Client: The target is a bacterial plasmid stabilization protein: MKRVKFHPDAAAEMIAAAAAYYEAQQEGLGHRFLASVQDTINRVLLNPRIYPVVDIDVRRCLTKTFPFGILFRDKPRQVIVMAVMHLRRDPDYWKTR

The starting antibody Fv, numbered sequentially along each chain, is: VH: QVQLQESGPGLVKPSETLSLTCTVSGFSISDALWHWVRQAPGKGLEWLGVIDGDGDADYNTPFTSRLTISVDTSKNQFSLKLSSVTAADTAVYYCAREDFAALDHWGQGTLVTVSS VL: EIVLTQSPDFQSVTPKEKVTITCRASQSVAMLMHWYQQKPDQSPKLLIKHAFFLQSGIPSRFSGSGSGTDFTLTINSLEAEDAATYYCQQSLDDEWTFGQGTKLEIK

The predicted pose of the binder on its target:
């Protein structure tokens, strides 16, 4: 399984904007969100190329239980997470990354 | 529960190869990333490298010429070889499991002394 | 290489006091910063991952905060068993690094 690298803004979204938000709503919910993101990344690592392309060199895999998409680039030795995107957000906001 | 155990010789002569094995129980080695970290006596922690279940490894830059990490999935083990050791390589060596970019399970550590 | 600098290197503390340990990164690590506790002759133990999430089984007196380059580990009411060395670690870069450690002793 390839190593996973995060764009700094994707890491900040995952932890500050989403996981911390959920944990503040209910104890343990932020941990469940992070577990869902990890499951999604593991599915990406198993076969990155089965997931639909949403921009040049960028694919999206949806979390199963939270309303998020993991936007990633598949590289020979690593997967780079470009965004941990809430699905109600502007779909293009991450493209300046 | 996941357990990691380091094993190998505690004494290695200068210029020889340090060789350690980490045995993993309670978890399939194929399902995570596995790390080696060391700590010289009285010093801080130093990251050495990582390996996946397919045997793809990455190393801390100072060690790229001397360090090899390998995996044996049939034994649920991963190993470290550090060649051309000196007294500076005397340390406690830890194996550890990565869980979402943090090291959540560590072996007990094994001291390796490099001495004539 | 991302260098992590902890402060202080050493602190002698009284039980029940609030203790604050800082970690400064040489460049942003976003929130991919983790904290470990190491008691004498023991392996490190993960306390906090991703700057502020307590690992399962860790007492609530421990908390973490920060993002970017400046991070803090707080022990709100120190207990005698908290005498240990504390390390921060970043995982943003391909080459992981640890801070130099902060040793806490009980007065």
């Amino acid at each position: 399984m390839k190593r996973v690298k995060f764009h700094p803004d994707a890491a900040a979204e995952m932890i500050a904007a989403a996981a911390a938000y959920y944990e503040a709503q209910q104890e343990g919910l932020g941990h469940r969100f992070l577990a869902s993101v990890q499951d999604t990344i593991n599915r990406v690592l198993l076969n990155p190329r089965i997931y639909p392309v949403v921009d040049i060199d960028v694919r999206r895999c949806l979390t199963k239980t939270f309303p998020f998409g993991i936007l990633f680039r598949d590289k020979p030795r690593q997967v780079i997470v470009m965004a941990v995107m809430h699905l109600r957000r502007d779909p293009d906001y991450w493209k300046t990354r | 529960q996941v357990q990691l155990q380091e094993s190998g010789p505690g004494l290695v002569k200068p210029s020889e190869t340090l060789s350690l094995t980490c045995t993993v129980s309670g978890f399939s080695i194929s399902d995570a990333l596995w790390h080696w970290v060391r700590q010289a006596p009285g010093k801080g922690l130093e990251w050495l490298g990582v390996i996946d279940g397919d045997g793809d490894a990455d190393y801390n830059t100072p060690f790229t010429s001397r360090l090899t990490i390998s995996v044996d999935t049939s034994k649920n083990q991963f190993s470290l070889k550090l060649s051309s050791v000196t007294a500076a390589d005397t340390a406690v060596y830890y194996c550890a499991r990565e869980d979402f970019a943090a090291l959540d399970h560590w072996g007990q550590g094994t001291l390796v002394t490099v001495s004539s | 290489e991302i260098v992590l600098t902890q402060s202080p290197d050493f602190q002698s503390v009284t039980p029940k006091e609030k203790v604050t340990i800082t970690c400064r990164a040489s460049q942003s690590v976003a929130m991919l910063m983790h904290w470990y506790q190491q008691k004498p002759d023991q392996s490190p133990k993960l306390l906090i991952k991703h700057a502020f999430f307590l690992q399962s089984g860790i007492p609530s007196r421990f908390s973490g905060s920060g993002s970017g380059t400046d991070f803090t580990l707080t022990i709100n009411s120190l207990e005698a068993e908290d005498a240990a060395t504390y390390y921060c670690q970043q995982s943003l870069d391909d080459e992981w690094t640890f801070g130099q450690g902060t040793k806490l002793e009980i007065k």

Consultant: Every structure here is a model, and every effect on binding is predicted, not measured.

Client: What does light-chain F52Y do?

Consultant: Light-chain F52, in CDR-L2, rests against target I15. The calculation has no real preference, so the starting design remains the current lead. Tyrosine makes no lasting target contact, but neighboring light-chain F53 picks up I15, which may offset the loss.

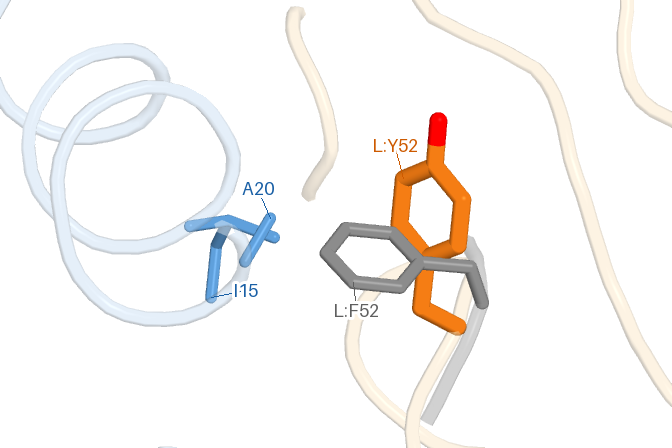
Light-chain F52Y near target I15 and A20, with the old side chain gray, the new one orange and target residues blue. Dashes in these pictures mark polar contacts in a single prediction; the description keeps to bonds found in a majority of the models.

Client: And light-chain M31F?

Consultant: This CDR-L1 methionine also touches target I15. The mutation is expected to enhance affinity, and the mutant becomes the current lead. Phenylalanine covers target A12, I15 and A16, although light-chain L32 loses target F6. A flat, rigid ring probably suits the nonpolar helix surface that the small alanines leave open.

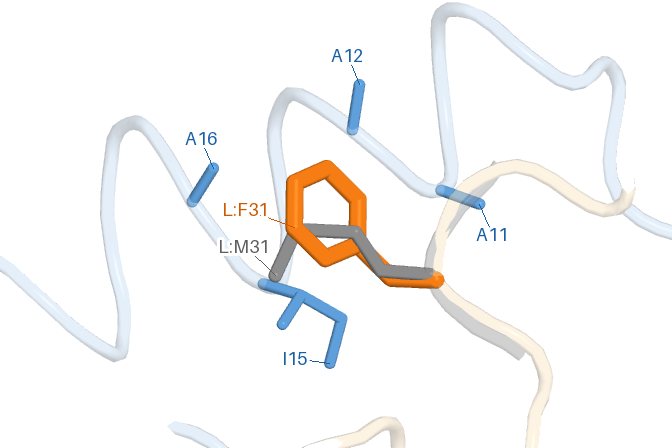
Light-chain M31F beside target A11, A12, I15 and A16.

Client: How about heavy-chain D52Y?

Consultant: The aspartate, in CDR-H2, lies against target M1. Tyrosine is disfavored by the calculation, so aspartate stays. The new side chain meets target K2 and R3 and hydrogen-bonds to R3. However, target R77 loses its salt bridge to heavy-chain D58 and its hydrogen bond to the heavy-chain A57 backbone. The ring seems to disturb that network, and a new bridge from heavy-chain D54 to R77 apparently cannot compensate.

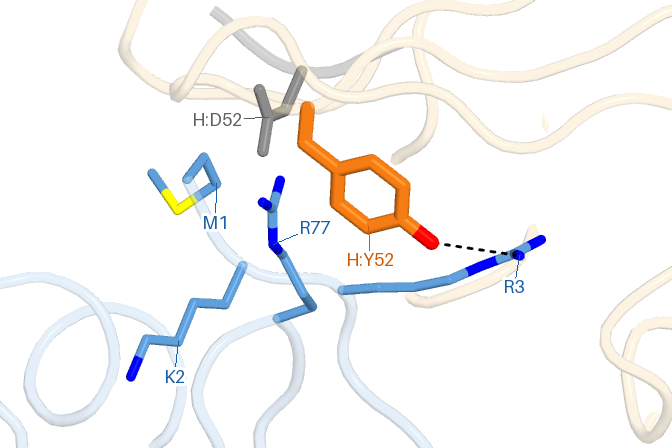
Heavy-chain D52Y with target M1, K2, R3 and R77.

Client: What about heavy-chain D52L?

Consultant: This replaces the same aspartate next to target M1. Predicted affinity is essentially unchanged, and the current lead stands. Leucine only grazes target M1, R3 and R77, but the existing salt bridges survive. That suggests the position needs no charge of its own, provided its neighbors keep their bonds.

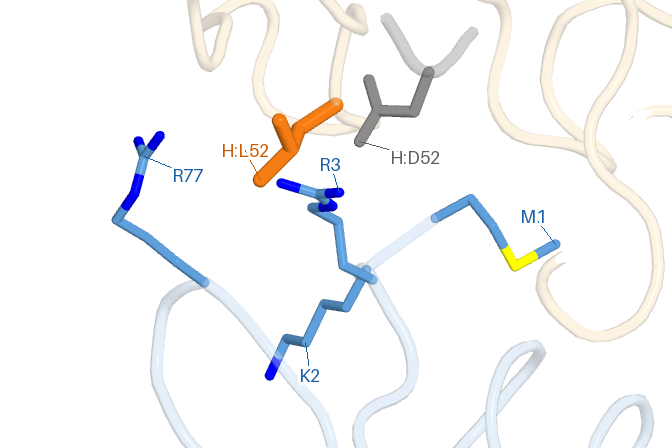
Heavy-chain D52L with target M1, K2, R3 and R77.

Client: What happens with light-chain F53V?

Consultant: In the current lead, this CDR-L2 ring spans target I15, A19, G30, H31 and L34. The mutation is expected to reduce affinity and is not kept. Valine reaches only H31 and L34, while heavy-chain F100 loses target L34 and light-chain F31 loses target A16. In this pose, valine is probably too short to cover the patch.

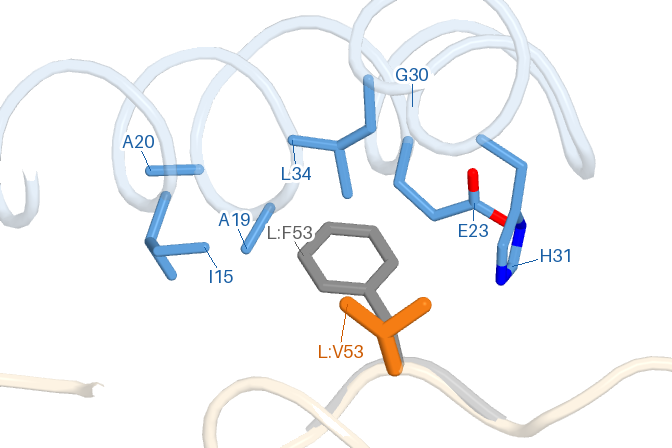
Light-chain F53V among target I15, A19, G30, H31 and L34.

Client: And light-chain F31W?

Consultant: The phenylalanine sits on target A12, I15 and A16. The calculation disfavors tryptophan, so the current lead holds. The larger ring keeps A12 and I15 but misses A16, and heavy-chain F100 slips off target L34. Being aromatic is apparently not enough, because the ring's dimensions must also fit the helix.

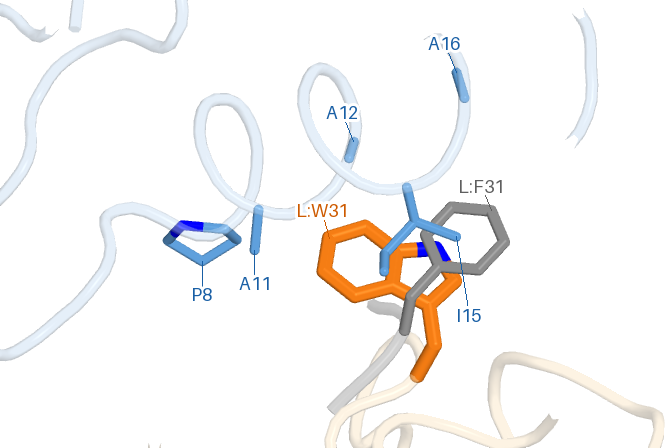
Light-chain F31W near target P8, A11, A12, I15 and A16.

Client: How does light-chain F31L compare?

Consultant: Again the ring on target A12, I15 and A16 is replaced. This mutant is expected to reduce affinity sharply and is set aside. Leucine holds I15 and A16 but loses A12, and the hydrogen bond from heavy-chain D99 to target Q38 disappears. Of the four residues tried here, only phenylalanine covers the whole patch, which may explain its advantage.

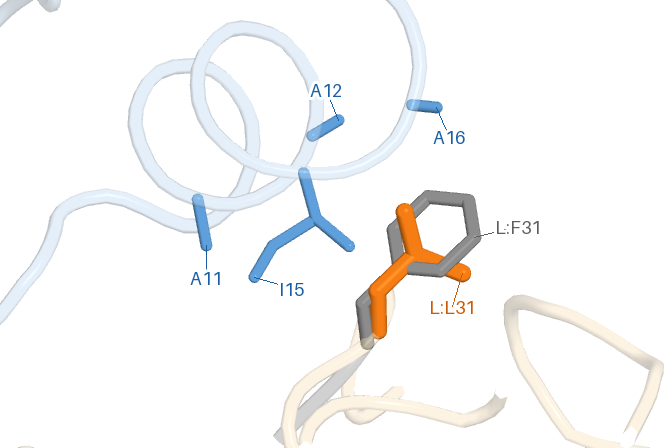
Light-chain F31L beside target A11, A12, I15 and A16.

Client: What does heavy-chain L33W do?

Consultant: This CDR-H1 leucine touches target R3. The mutant comes out about level with the current lead and is not adopted. Tryptophan contacts target M1 as well as R3, and R3 trades its salt bridge with heavy-chain D58 for one with heavy-chain E98. Heavy-chain V50 and A57 also lose contacts, so gains and losses plausibly cancel.

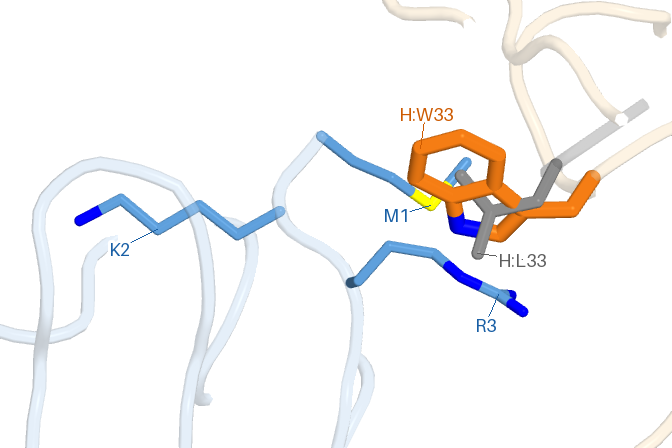
Heavy-chain L33W with target M1, K2 and R3.

Client: What about heavy-chain L33F together with heavy-chain F100L?

Consultant: Heavy-chain L33 touches target R3, while F100, in CDR-H3, nestles among target F6, M14, L34, Q38 and I41. The pair is strongly disfavored by the calculation, and neither is kept. The mutant cannot be placed reliably on the target, so its contacts are unknown. Removing the ring from that largely hydrophobic site is a plausible cause, but the two effects cannot be separated.

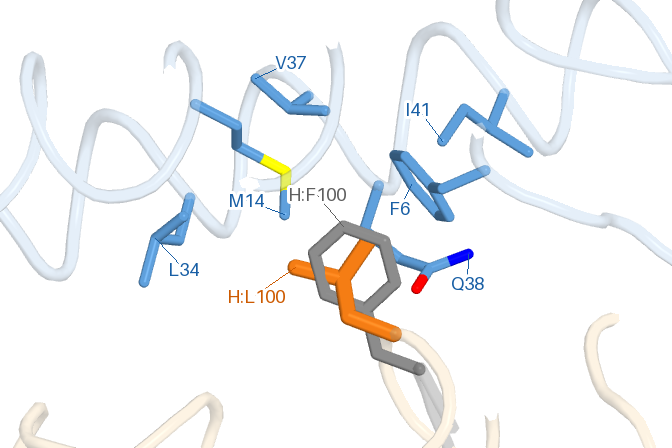
Heavy-chain F100L with target F6, M14, L34, V37, Q38 and I41.

Client: And light-chain L54S?

Consultant: This CDR-L2 leucine only brushes target H31. No appreciable change in affinity is expected, and the current lead stays. Serine is just as marginal a partner for H31, so the position probably contributes little to the interface.

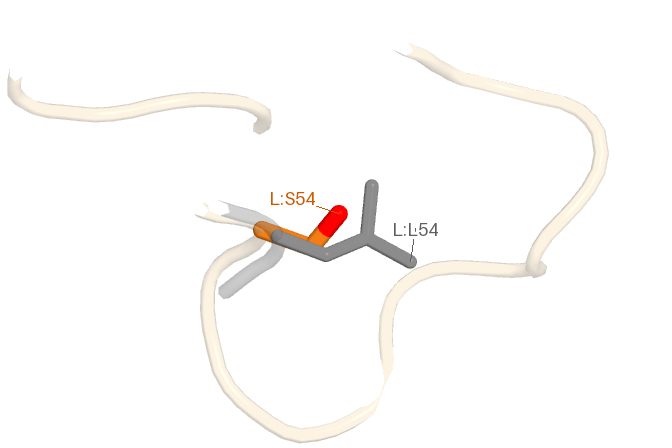
Light-chain L54S, with no target residue close enough to draw.

Client: How does heavy-chain V50W fare?

Consultant: The valine, in CDR-H2, lies against target R3. The calculation strongly disfavors this mutant, so valine remains. Tryptophan still touches R3, which gains a salt bridge to heavy-chain E98, but heavy-chain D58 loses its bridges to both target R3 and R77. The added bulk probably disrupts those charge pairs. Since heavy-chain L33W tolerates a similar exchange at R3, the R77 bridge may be the costlier loss.

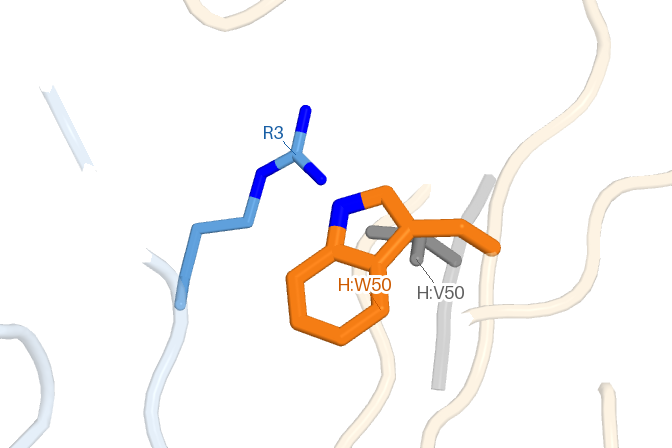
Heavy-chain V50W next to target R3.

Client: What happens with heavy-chain F100K?

Consultant: This is the ring surrounded by target F6, M14, L34, Q38 and I41. Lysine is expected to reduce affinity greatly and is rejected. No dependable binding pose emerges, so there are no new contacts to describe. Burying a charge among mostly nonpolar side chains is generally costly, and losing the ring's packing probably adds to that.

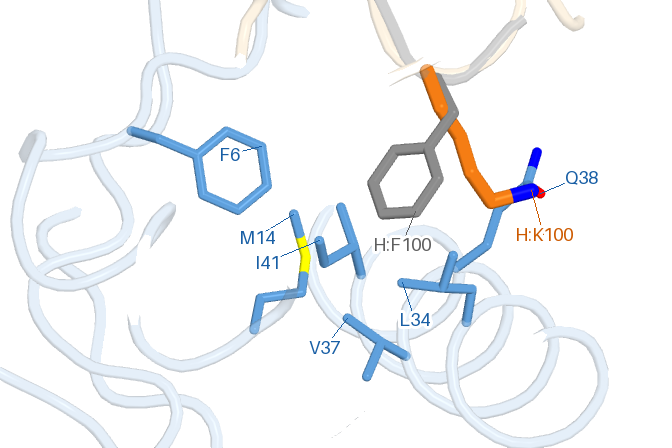
Heavy-chain F100K laid onto the earlier design's pose, with target F6, M14, L34, Q38 and I41.

Client: And heavy-chain A101L combined with light-chain F53Q?

Consultant: Heavy-chain A101, in CDR-H3, has no stable target contact, while light-chain F53 covers target I15, A19, G30, H31 and L34. The pair is strongly favored by the calculation, and both mutations enter the current lead.

The binder shifts on the target. Heavy-chain L101 now meets target V4 on a strand, and light-chain Q53 only skims target A35 and Q38. Heavy-chain F100 leaves target F6 and gains target N42 and L45, while heavy-chain D99 loses its hydrogen bond to Q38. Leucine may supply a new hydrophobic foothold while glutamine releases the old arrangement, but neither mutation can be credited alone.

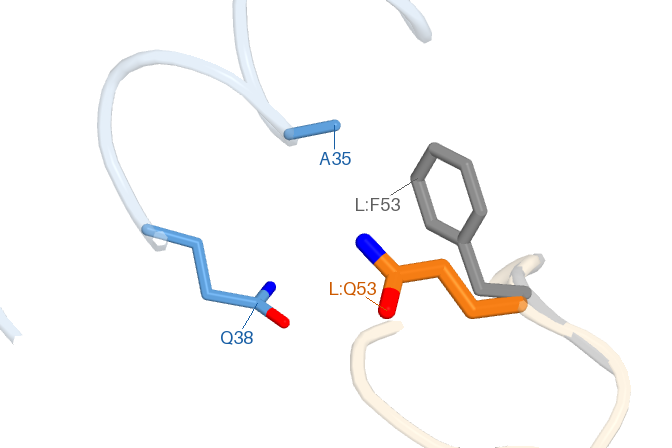
Light-chain F53Q near target A35 and Q38, with the old binder laid onto the new pose.

Client: What does light-chain E95P do?

Consultant: This CDR-L3 glutamate makes no persistent contact with the target. Proline is expected to enhance affinity, and it joins the current lead. It makes no lasting contact either, but adjacent light-chain D94 gains a salt bridge to target R3 while losing some packing against target K5. Proline restricts the backbone, so it may hold the loop in a shape that presents the aspartate well.

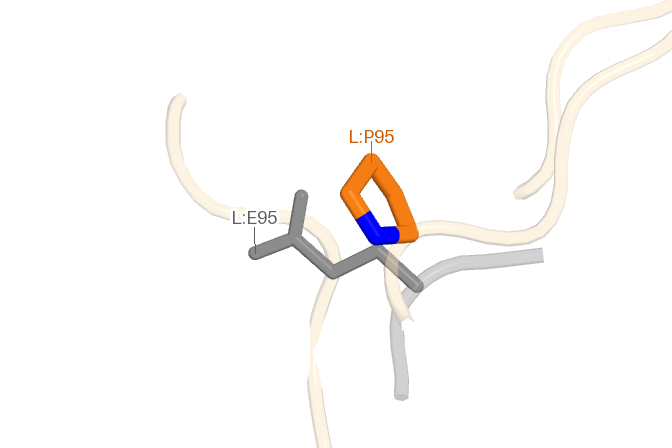
Light-chain E95P, with no target residue near enough to show.

Client: How about heavy-chain F100S with light-chain D94Y?

Consultant: Heavy-chain F100 now lies against target Q38, I41 and N42, and light-chain D94 forms salt bridges with target R3 and K5. The calculation disfavors the pair, leaving the current lead in place. Serine touches Q38 and hydrogen-bonds to N42 but misses I41. Tyrosine rests against R3 and K5 without pairing with their charges. Either loss could be responsible, and a new bridge from heavy-chain D56 to R3 seems insufficient to make up the difference.

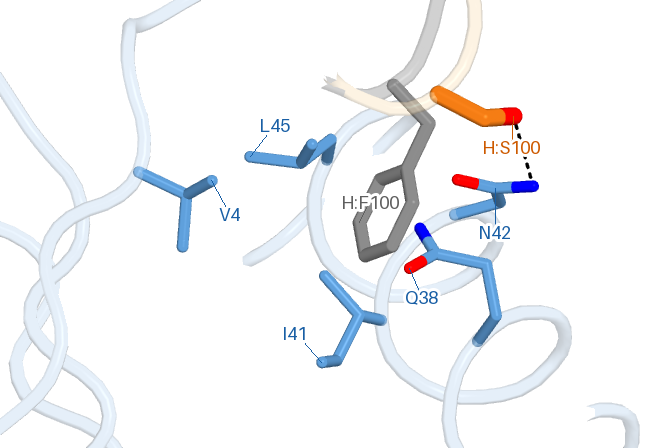
Heavy-chain F100S with target V4, Q38, I41, N42 and L45.

Client: And heavy-chain D58R with light-chain A30S?

Consultant: Heavy-chain D58 pairs with target R3 and R77, and light-chain A30, in CDR-L1, touches target A11 and I15. Together the mutations are expected to reduce affinity markedly, so both are dropped. The modeled pose is too uncertain to assign contacts. An arginine facing two target arginines would probably be repelled, though a polar serine on a nonpolar patch may also contribute.

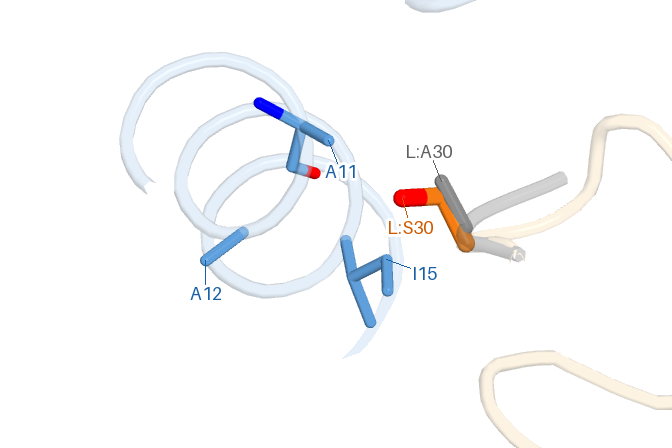
Light-chain A30S laid onto the earlier design's pose, with target A11, A12 and I15.

Client: What about heavy-chain D31N plus heavy-chain D56G?

Consultant: Heavy-chain D31, in CDR-H1, hardly reaches target M1, and D56, in CDR-H2, leans on target R77. The calculation neither favors nor disfavors the pair, so the current lead is retained. Asparagine stays peripheral, while glycine hydrogen-bonds to R77 through its backbone. Heavy-chain D52 gains a salt bridge to R77, and heavy-chain L101 loses target V4. These changes may roughly balance.

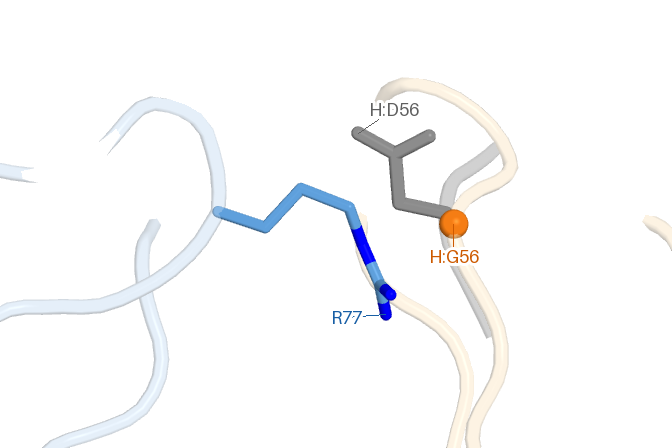
Heavy-chain D56G beside target R77.

Client: Which design comes out best overall?

Consultant: The one carrying heavy-chain A101L and light-chain M31F, F53Q and E95P. The calculation strongly favors it over the start, and its interface is modeled with confidence. Its sequence is: VH: QVQLQESGPGLVKPSETLSLTCTVSGFSISDALWHWVRQAPGKGLEWLGVIDGDGDADYNTPFTSRLTISVDTSKNQFSLKLSSVTAADTAVYYCAREDFLALDHWGQGTLVTVSS VL: EIVLTQSPDFQSVTPKEKVTITCRASQSVAFLMHWYQQKPDQSPKLLIKHAFQLQSGIPSRFSGSGSGTDFTLTINSLEAEDAATYYCQQSLDDPWTFGQGTKLEIK

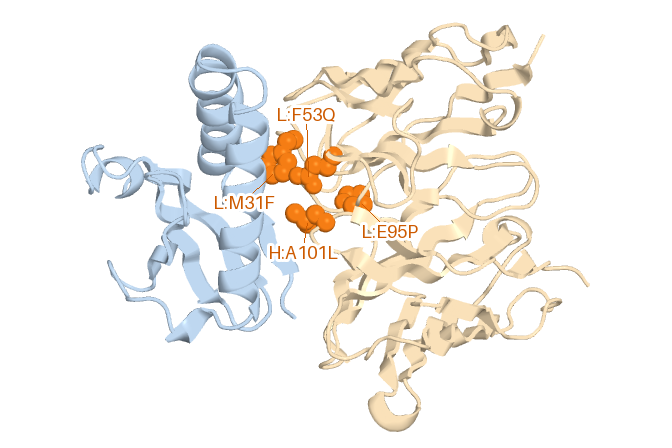
The whole final complex, with the target pale blue, the binder pale orange and side chains that differ from the start as orange spheres.

Client: So what does this target want from a binder?

Consultant: The predictions favor acidic side chains facing its basic residues: heavy-chain D58 against target R3 and R77, and light-chain D94 against target R3 and K5, with proline next door at light-chain 95. They also favor hydrophobic residues in CDR-H3, with heavy-chain F100 against target Q38, I41 and N42, and heavy-chain L101 on target V4. That leucine is favored jointly with polar light-chain Q53, which hydrogen-bonds to target Q38 in the final model.

Nonpolar light-chain residues cover the rest: A30 on target A11 and I15, L32 and L92 on target F6, and F52 on target H31 and L34. Phenylalanine is preferred at light-chain 31, though that comparison predates the shift in pose, and the ring ends up on target L34.

The predictions argue against bulky aromatics at heavy-chain 50 and 52, lysine at heavy-chain 100, and leucine or tryptophan at light-chain 31, as well as valine at light-chain 53 in the earlier pose. Less certainly, because the mutations come in pairs, they also disfavor shrinking heavy-chain F100 or giving up the negative charge of heavy-chain D58 or light-chain D94.